Q: The target is the Rho-GAP domain of mouse Rho GTPase-activating protein 40: VPLHSLLEADHRVFPSTQVPLLLQALLSCLEKRGLDTEGILRVPGSQARVKGLEQKLERDFYAGLVSWDKVHPNDASDLLKRFLRKLPVPLLTAEYLPAFASVPDIPDLKQRLQALHLLVLLLPEPNRNTLKALLEFLRKVAAQEQHNKMTLWNVSTVMVPSLFLPRGRPPKLTKGGKQLAEGAAEVVCMMVQYQDLLW

The starting minibinder is: DYEEMLDDLADSLDDEELFFEVLEEIYDRAKELAEENGEDDDDIDDAFDDLFFEWVAMSGEGDVDIFKENLKVILGIIE

Co-folded model of the target and the binder:
């Protein structure tokens, strides 16, 4: 379901929301109970529980019948990743992945940030708003590294597939695929670190 | 089968070309088995992307235990 369609459905309940309500609920759950979880975003949840929760959310989310208090943080993390991966076009788009991934090759930091800012402005407004909410959360996770053991690099690397990669593609088996993935991870690091300059 | 996959991947962690060869072989086997079992191809692709990016994360400060957990996700899908 495209991002704009999710927001249209949400607007029946909250007419002015700029970020999908389900994403906001997942981020709130993780902010309240996941920031101290060792390996959060990185350690897989239970596949059975996550699929069951997904079905329950599809049925009951707008009715307000889903209790987040009993959702394991690693399961909420997997739900977040699955939400982003289910978008028919990745949040940062596959079209722009080469441009984003080439930003670290620019030697001057100021010029890298200018290029990144322009790329963010090229994103559709729903994508840009959703990305901002996600980056605010990722910064909080990285800030709690002493408790959750997730460095900024770890946080950035694990989120790349959810942000950039369309489903249905094989693992990155092309020549230079690791270098492209590392470049994408560096860009996510920069967006988390410098978000106050990019928004 | 699990032990064989781990041994193959462990032997390839510091060799990018070998890692891709082993990963591609495991991916092809997983997709074939998933097709036979009627499993969701998206779950396979997601699991392999997570495994791959855990390997990418190891260039900084990887965690072998988390890598193994991602491999178990793949194995749980294909049994």
């Amino acid at each position: 379901v495209p991002l704009h369609s999710l927001l249209e459905a949400d607007h029946r309940v909250f007419p002015s929301t700029q970020v999908p309500l389900l994403l906001q609920a997942l981020l709130s759950c993780l902010e309240k109970r996941g920031l101290d979880t060792e390996g959060i975003l990185r350690v897989p949840g239970s596949q059975a529980r996550v699929k069951g929760l997904e079905q329950k959310l599809e049925r009951d989310f707008y009715a307000g019948l889903v209790s987040w208090d009993k959702v394991h943080p690693n399961d909420a993390s997997d739900l977040l990743k699955r939400f982003l991966r289910k978008l028919p076009v990745p949040l940062l788009t596959a079209e722009y992945l080469p441009a984003f991934a080439s930003v670290p090759d620019i030697p001057d930091l100021k010029q890298r940030l200018q290029a990144l800012h322009l790329l963010v402005l090229l994103l559709p407004e729903p994508n840009r708003n959703t990305l901002k909410a996600l980056l605010e959360f990722l910064r909080k996770v990285a800030a709690q590294e002493q408790h959750n053991k997730m460095t900024l690099w770890n946080v950035s690397t694990v989120m790349v597939p959810s942000l950039f990669l369309p489903r249905g593609r094989p693992p990155k088996l092309t020549k230079g695929g690791k270098q492209l993935a590392e470049g994408a991870a560096e860009v996510v690091c920069m967006m988390v670190q410098y978000q106050d300059l990019l928004w | 089968d699990y032990e064989e996959m781990l041994d193959d991947l462990a032997d390839s962690l510091d060799d990018e070309e070998l890692f891709f060869e082993v990963l591609e072989e495991i991916y092809d086997r997983a997709k074939e088995l998933a097709e036979e079992n009627g499993e969701d191809d998206d779950d396979i692709d997601d699991a392999f992307d997570d495994l791959f990016f855990e390997w990418v994360a190891m260039s900084g400060e990887g965690d072998v235990d988390i890598f193994k957990e991602n491999l178990k996700v793949i194995l749980g899908i294909i049994e």

A: Every structure and binding effect described here comes from computation rather than experiment.

Q: What happens with Phe20→Leu in the binder's second helix and Ala57→Pro in its third?

A: The pair is predicted to be tolerated, without gain, so the starting design remains the incumbent. Leu20 gives up phenylalanine's contact with target Leu173. Pro57 still touches target Thr157 but loses a backbone hydrogen bond to Trp153.

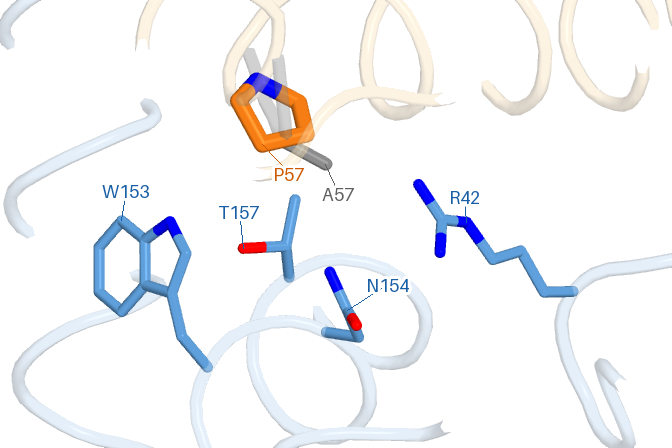
Ala57→Pro, with the old side chain gray, the new one orange and target residues, including Trp153 and Thr157, blue. Throughout, dashed lines are the polar contacts of just the one model drawn; the text counts only contacts that most of the models share.

Q: What about Phe20→Tyr with Asp43→Glu, Asp50→Ser and Phe52→Leu in helix 3?

A: A large loss is predicted, and the variant cannot be placed reliably on the target. The aspartates originally form salt bridges with target Lys51, Arg82 and Arg85, while the phenylalanines supply packing. Disturbing both kinds of contact may be too much.

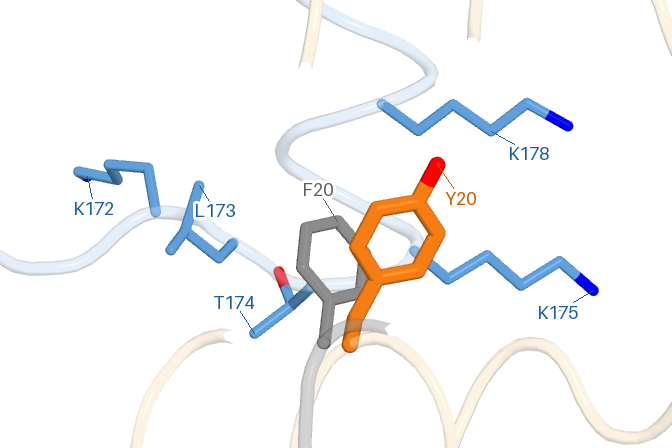
Phe20→Tyr beside target Lys172, Leu173 and Thr174.

Q: And Asp49→Glu with Glu69→Val in helix 4?

A: This is predicted to be severely damaging, again with no dependable binding arrangement. In the incumbent, Asp49 meets target Pro161 and Lys172, and Glu69 rests on target Pro44. Glutamate preserves the charge at 49, so any harm there may reflect its length.

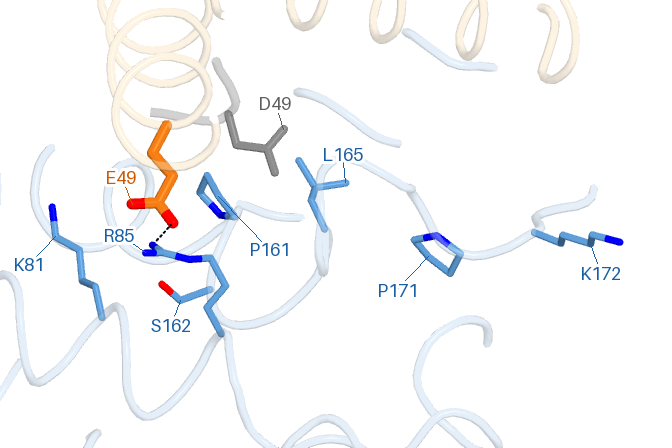
Asp49→Glu near target Pro161, Leu165 and Lys172.

Q: How do Leu23→Tyr in helix 2 and Phe53→Tyr in helix 3 fare?

A: They bring a predicted gain, making this variant the incumbent. Tyr23 keeps the contact with target Leu173, and Tyr53 occupies the same largely nonpolar target patch of Thr157, Val160, Pro161, Leu165 and Ala181. Binder Phe20 and Asp49 pick up contacts, suggesting a closer fit, though neither replacement can be credited alone.

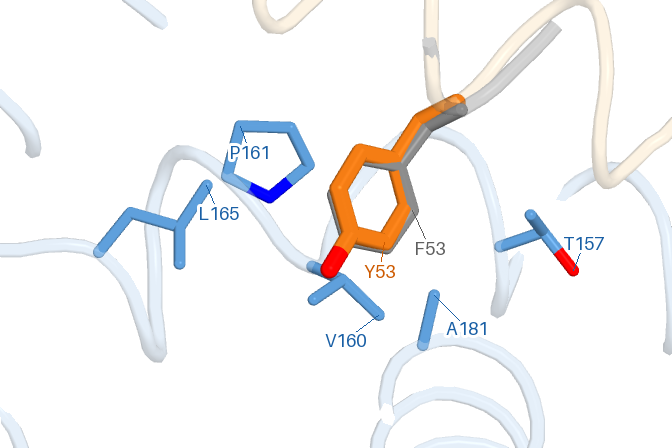
Phe53→Tyr among target Thr157, Val160, Pro161, Leu165 and Ala181.

Q: What if Phe52→Tyr is added, with Asn70→His in helix 4?

A: The combination is predicted to be advantageous and is carried forward. Tyr52 exchanges packing against target Leu173 for a hydrogen bond to the backbone of Lys178. His70 stays against target Pro44 and adds a hydrogen bond to the backbone of Arg42. Polar rings may suit these accessible stretches of main chain.

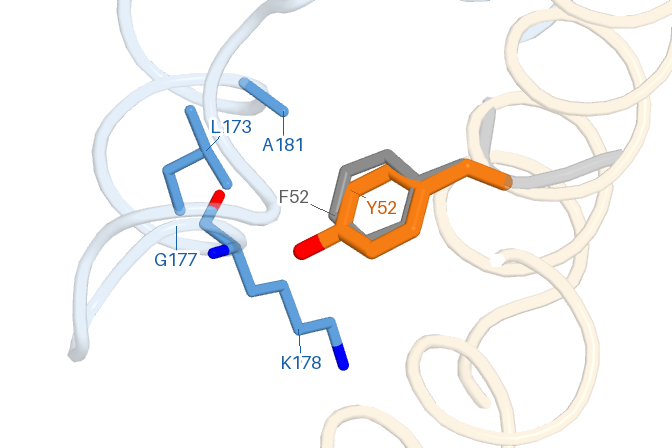
Phe52→Tyr beside target Leu173, Gly177, Lys178 and Ala181.

Q: What follows from Tyr23→Glu plus Asp43→Trp, Asp46→Trp and Asp49→Trp along helix 3?

A: A predicted loss. Glu23 pairs with target Arg169, but positions 43 and 46 surrender their salt bridges to target Lys51, Arg82 and Arg85. The tryptophans find packing, yet the binder shifts and its Tyr52 loses its hydrogen bond. Bulk seems a poor substitute for complementary charge here.

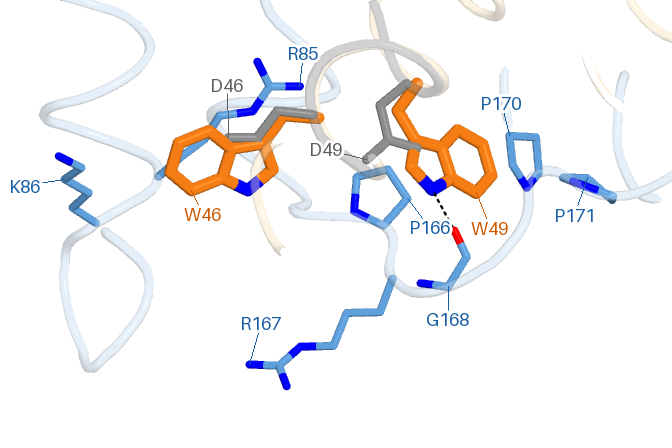
Asp49→Trp and Asp46→Trp near target Arg85, Lys86, Pro170 and Pro171.

Q: How about Phe20→Tyr, Tyr23→Leu, Glu24→Asp and Tyr53→Trp?

A: These are predicted to be tolerated, leaving the incumbent in place. Tyr20 hydrogen-bonds to the backbone of target Lys178 as binder Tyr52 lets go, which may balance out. Leu23 reaches target Leu173, position 24 stays peripheral, and Trp53 retains the tyrosine's partners except target Leu165.

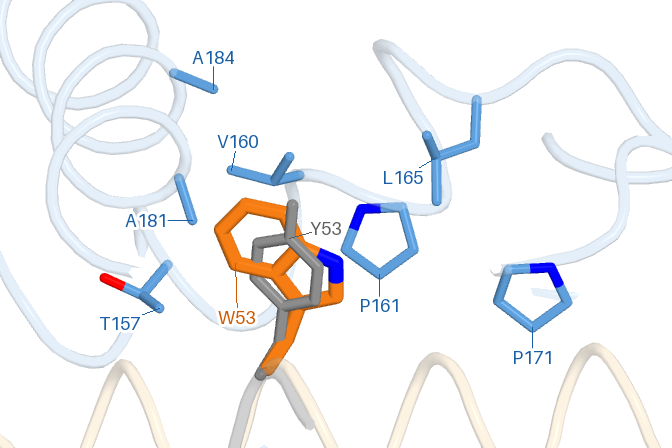
Tyr53→Trp among target Thr157, Val160, Pro161 and Ala181.

Q: And Tyr53→Phe, Val56→Ile, Glu61→Asp and His70→Asn?

A: The prediction is a large loss. Phe53 keeps its partners, Ile56 touches more of the target, and Asp61 still pairs with target Arg42. Asn70, however, loses the bond to that arginine's backbone and only grazes target Pro44. Undoing parts of both earlier gains may matter, but the contacts hardly explain so steep a drop.

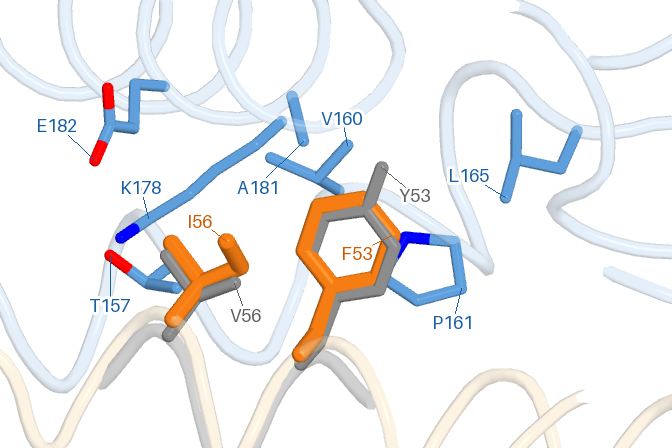
Tyr53→Phe and Val56→Ile near target Thr157, Pro161, Ala181 and Glu182.

Q: What do Glu54→Gln in helix 3 and His70→Gln do?

A: They are predicted to be damaging. Neutral Gln54 bonds to the backbone of target Arg42 instead of pairing with its charge, while Gln70 loses histidine's hydrogen bond and most of its packing. Binder Asp63 takes over a salt bridge to Arg42 from binder Glu61, apparently without making up the difference.

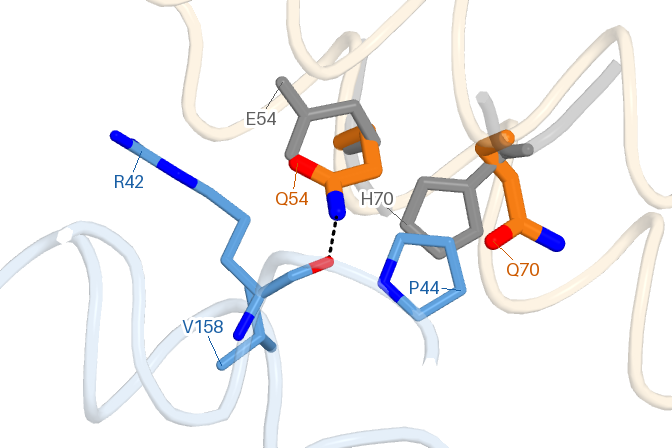
Glu54→Gln and His70→Gln beside target Arg42, Pro44 and Val158.

Q: What about Asp28→Ile in helix 2 and Asp45→Glu in helix 3?

A: Predicted binding is essentially unchanged, and neither is kept. Ile28 merely brushes target Leu173. The longer Glu45 reaches target Arg169, where aspartate only skims Gly168, but the new salt bridge brings the pair no evident benefit.

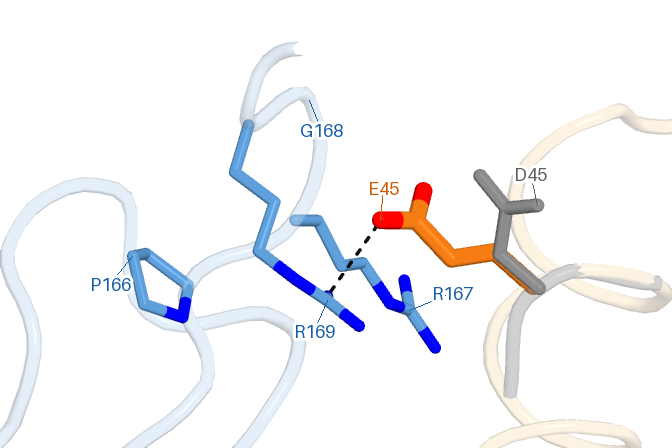
Asp45→Glu beside target Arg167, Gly168 and Arg169.

Q: How does a variant with Asp49→Phe, Ser59→Gln, Glu61→Trp and Glu69→Val compare?

A: It is predicted to be strongly damaging. Phe49 adds packing against target Pro170 and Pro171, Gln59 meets target Trp153, and Val69 stays on target Pro44. But Trp61 has no lasting partner in place of target Arg42, and binder Asp46 loses its salt bridge to target Arg85. The missing charge pairs plausibly outweigh the added packing.

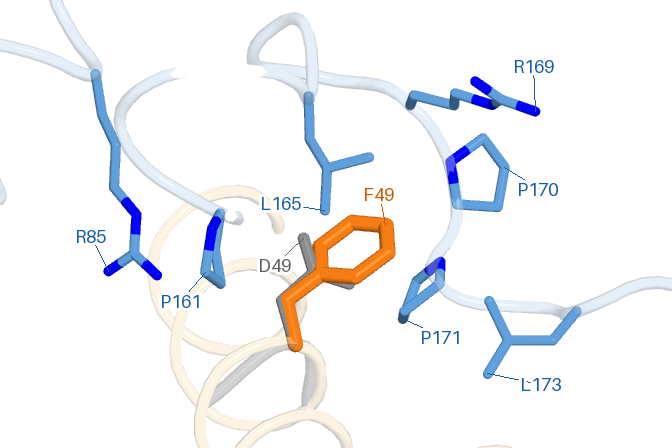
Asp49→Phe among target Pro161, Leu165, Pro170 and Pro171.

Q: And Glu17→Asp with Phe20→Met, both in helix 2?

A: The predicted effect is neutral, so the incumbent stands. Neither acid at 17 engages the target, and Met20 drops the ring's contacts with target Lys172 and Leu173, suggesting that they contribute little.

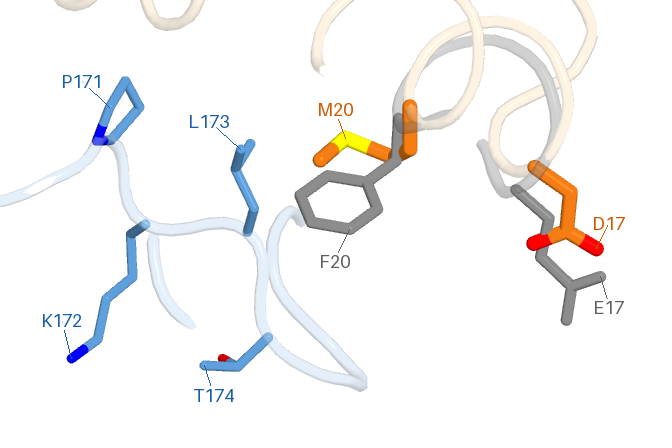
Phe20→Met and Glu17→Asp with target Lys172, Leu173 and Thr174.

Q: What comes of Glu24→Asn, Ala57→Ile, Ser59→Gln and, at the binder's C-terminus, Glu79→Gln?

A: A predicted gain, and all four enter the incumbent. Asn24 turns a glancing contact into packing against target Lys172 and a hydrogen bond to the backbone of Leu173, while binder Tyr23 also engages that loop. The larger Ile57 extends beyond target Thr157 to Arg42 and Asn154. Gln59 and Gln79 make little or no contact, so positions 24 and 57 are the likelier contributors.

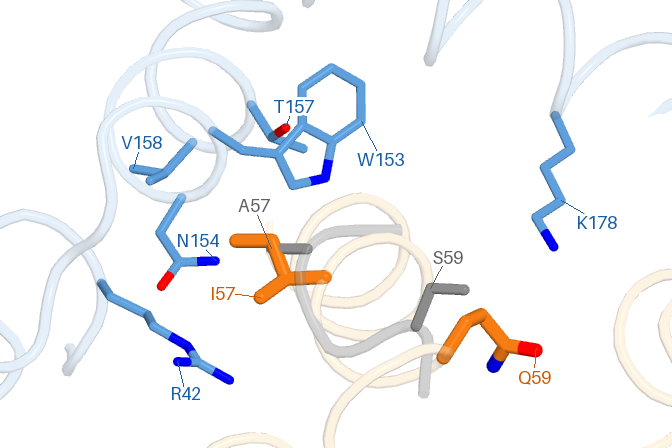
Ala57→Ile and Ser59→Gln with target Arg42, Asn154, Thr157 and Lys178.

Q: What does Phe20→Met do alongside Gly60→Arg in helix 3?

A: The pair is predicted to be tolerated but is not adopted. Met20 keeps target Leu173 and Thr174 and adds Lys175, and Arg60 reaches target Trp153, which glycine does not. Binder Tyr52 loses contact with target Gly177 and Ala181, perhaps offsetting those additions.

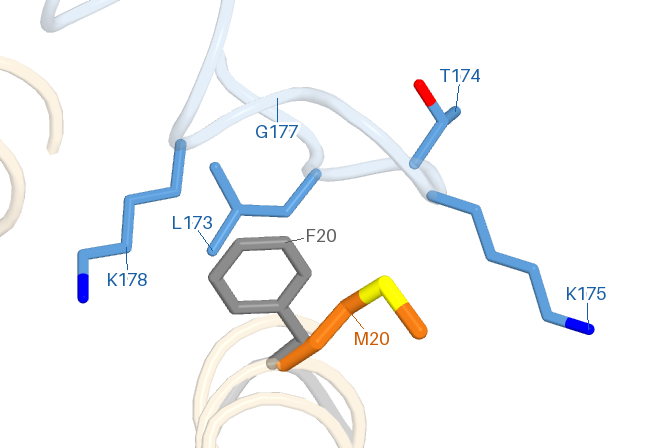
Phe20→Met beside target Leu173, Thr174 and Lys175.

Q: And shortening two acids, with Glu17→Asp and Glu54→Asp?

A: That is predicted to be damaging. Asp17 gains a salt bridge to target Lys175 and Asp54 retains the one to target Arg42, so these contacts do not explain it. Binder Phe48, Asp49 and Tyr52 lose interactions, however. Since Glu17→Asp appears in a neutral variant, the shorter reach at 54 is the likelier cause.

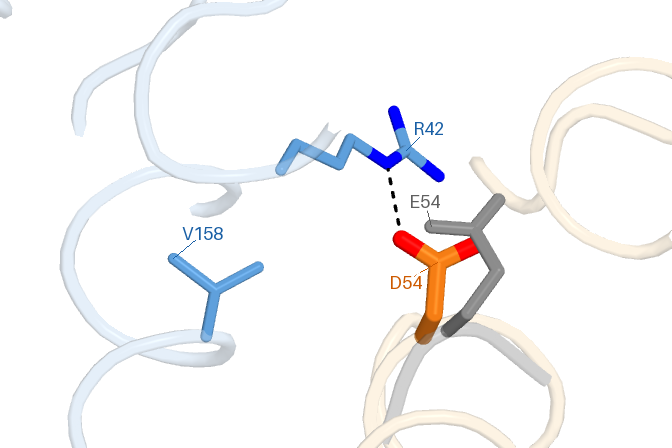
Glu54→Asp beside target Arg42 and Val158.

Q: How do Tyr53→Phe and Ile57→Phe fare together?

A: They give a predicted loss. Both positions keep their partners, but neighboring Tyr52 loses its hydrogen bonds to the target backbone at Gly177 and Lys178, along with its packing against Ala181. The missing hydroxyl or the bulkier residue 57 may alter how the helix sits.

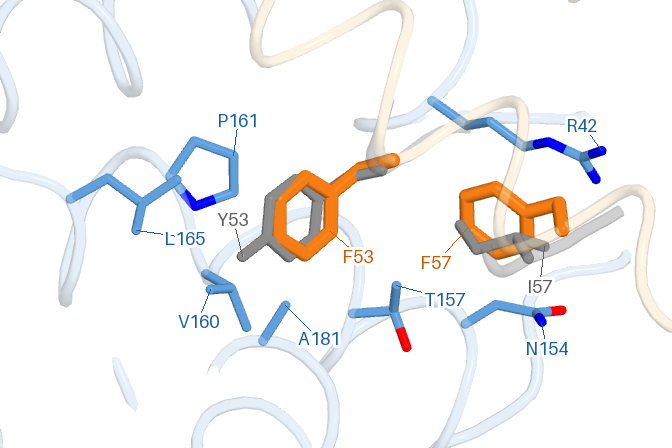
Tyr53→Phe and Ile57→Phe near target Arg42, Asn154, Thr157 and Pro161.

Q: What about Lys31→Arg in helix 2 with Gly60→Arg?

A: No appreciable change is predicted, and the incumbent stays. Position 31 remains outside the interface, and Arg60 again lies against target Trp153 without apparent benefit.

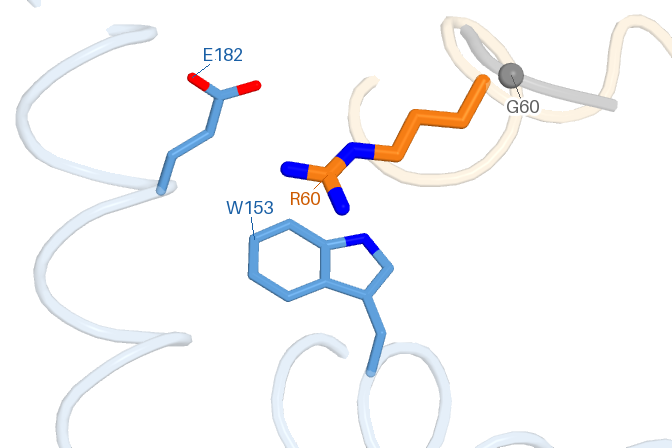
Gly60→Arg with target Trp153 and Glu182.

Q: And Asp28→Leu, Tyr53→His, Ile57→Tyr and Glu61→Ile?

A: These are predicted to be severely damaging. Leu28 and Ile61 forfeit salt bridges to target Lys172 and Arg42, respectively, and the smaller His53 holds only target Val160 and Pro161. Tyr57 hydrogen-bonds to target Arg42 and Asn154, seemingly too little to repay the lost charge and packing.

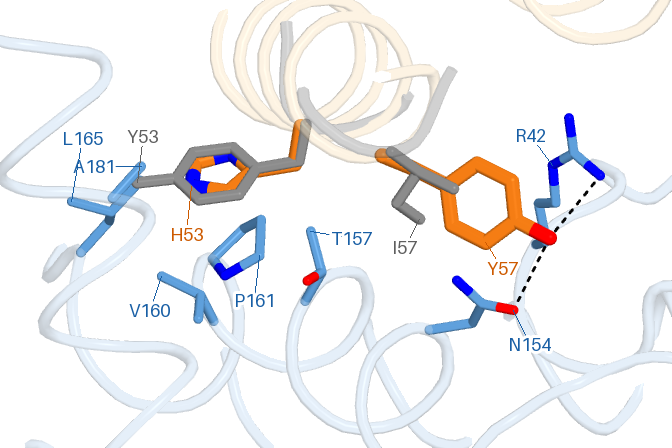
Tyr53→His and Ile57→Tyr near target Arg42, Asn154, Val160 and Pro161.

Q: Which design is best overall?

A: The incumbent carrying Leu23→Tyr, Glu24→Asn, Phe52→Tyr, Phe53→Tyr, Ala57→Ile, Ser59→Gln, Asn70→His and Glu79→Gln. It shows a large predicted gain over the start, with a confidently modelled interface.

Its sequence is: DYEEMLDDLADSLDDEELFFEVYNEIYDRAKELAEENGEDDDDIDDAFDDLYYEWVIMQGEGDVDIFKEHLKVILGIIQ

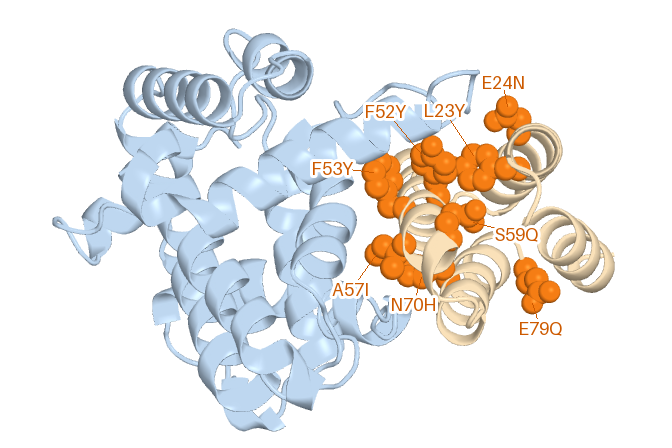
The whole final complex, with the target pale blue, the binder pale orange and side chains that differ from the start as orange spheres.

Q: What does this target want from a binder?

A: The predictions favor an acidic third helix with an aromatic center. Binder Asp42, Asp43, Asp46, Asp49 and Asp50 face the target's basic Lys51, Arg82, Arg85, Arg167 and Arg169, while binder Glu54 and Glu61 pair with target Arg42. Between these groups, position 53 suits a large ring, preferably tyrosine, on the nonpolar patch around target Pro161, with isoleucine packing nearby at 57.

They also favor side chains that hydrogen-bond to the target's backbone: Tyr23, Asn24, Tyr52 and His70. Binder positions 20 and 60 appear more permissive.

Because the replacements come in groups, these preferences are inferences. The predictions argue against trading interface acids for hydrophobic bulk, replacing binder Asp49 or His70, shortening or neutralizing binder Glu54, or shrinking the ring at 53, even when the variant gains contacts elsewhere.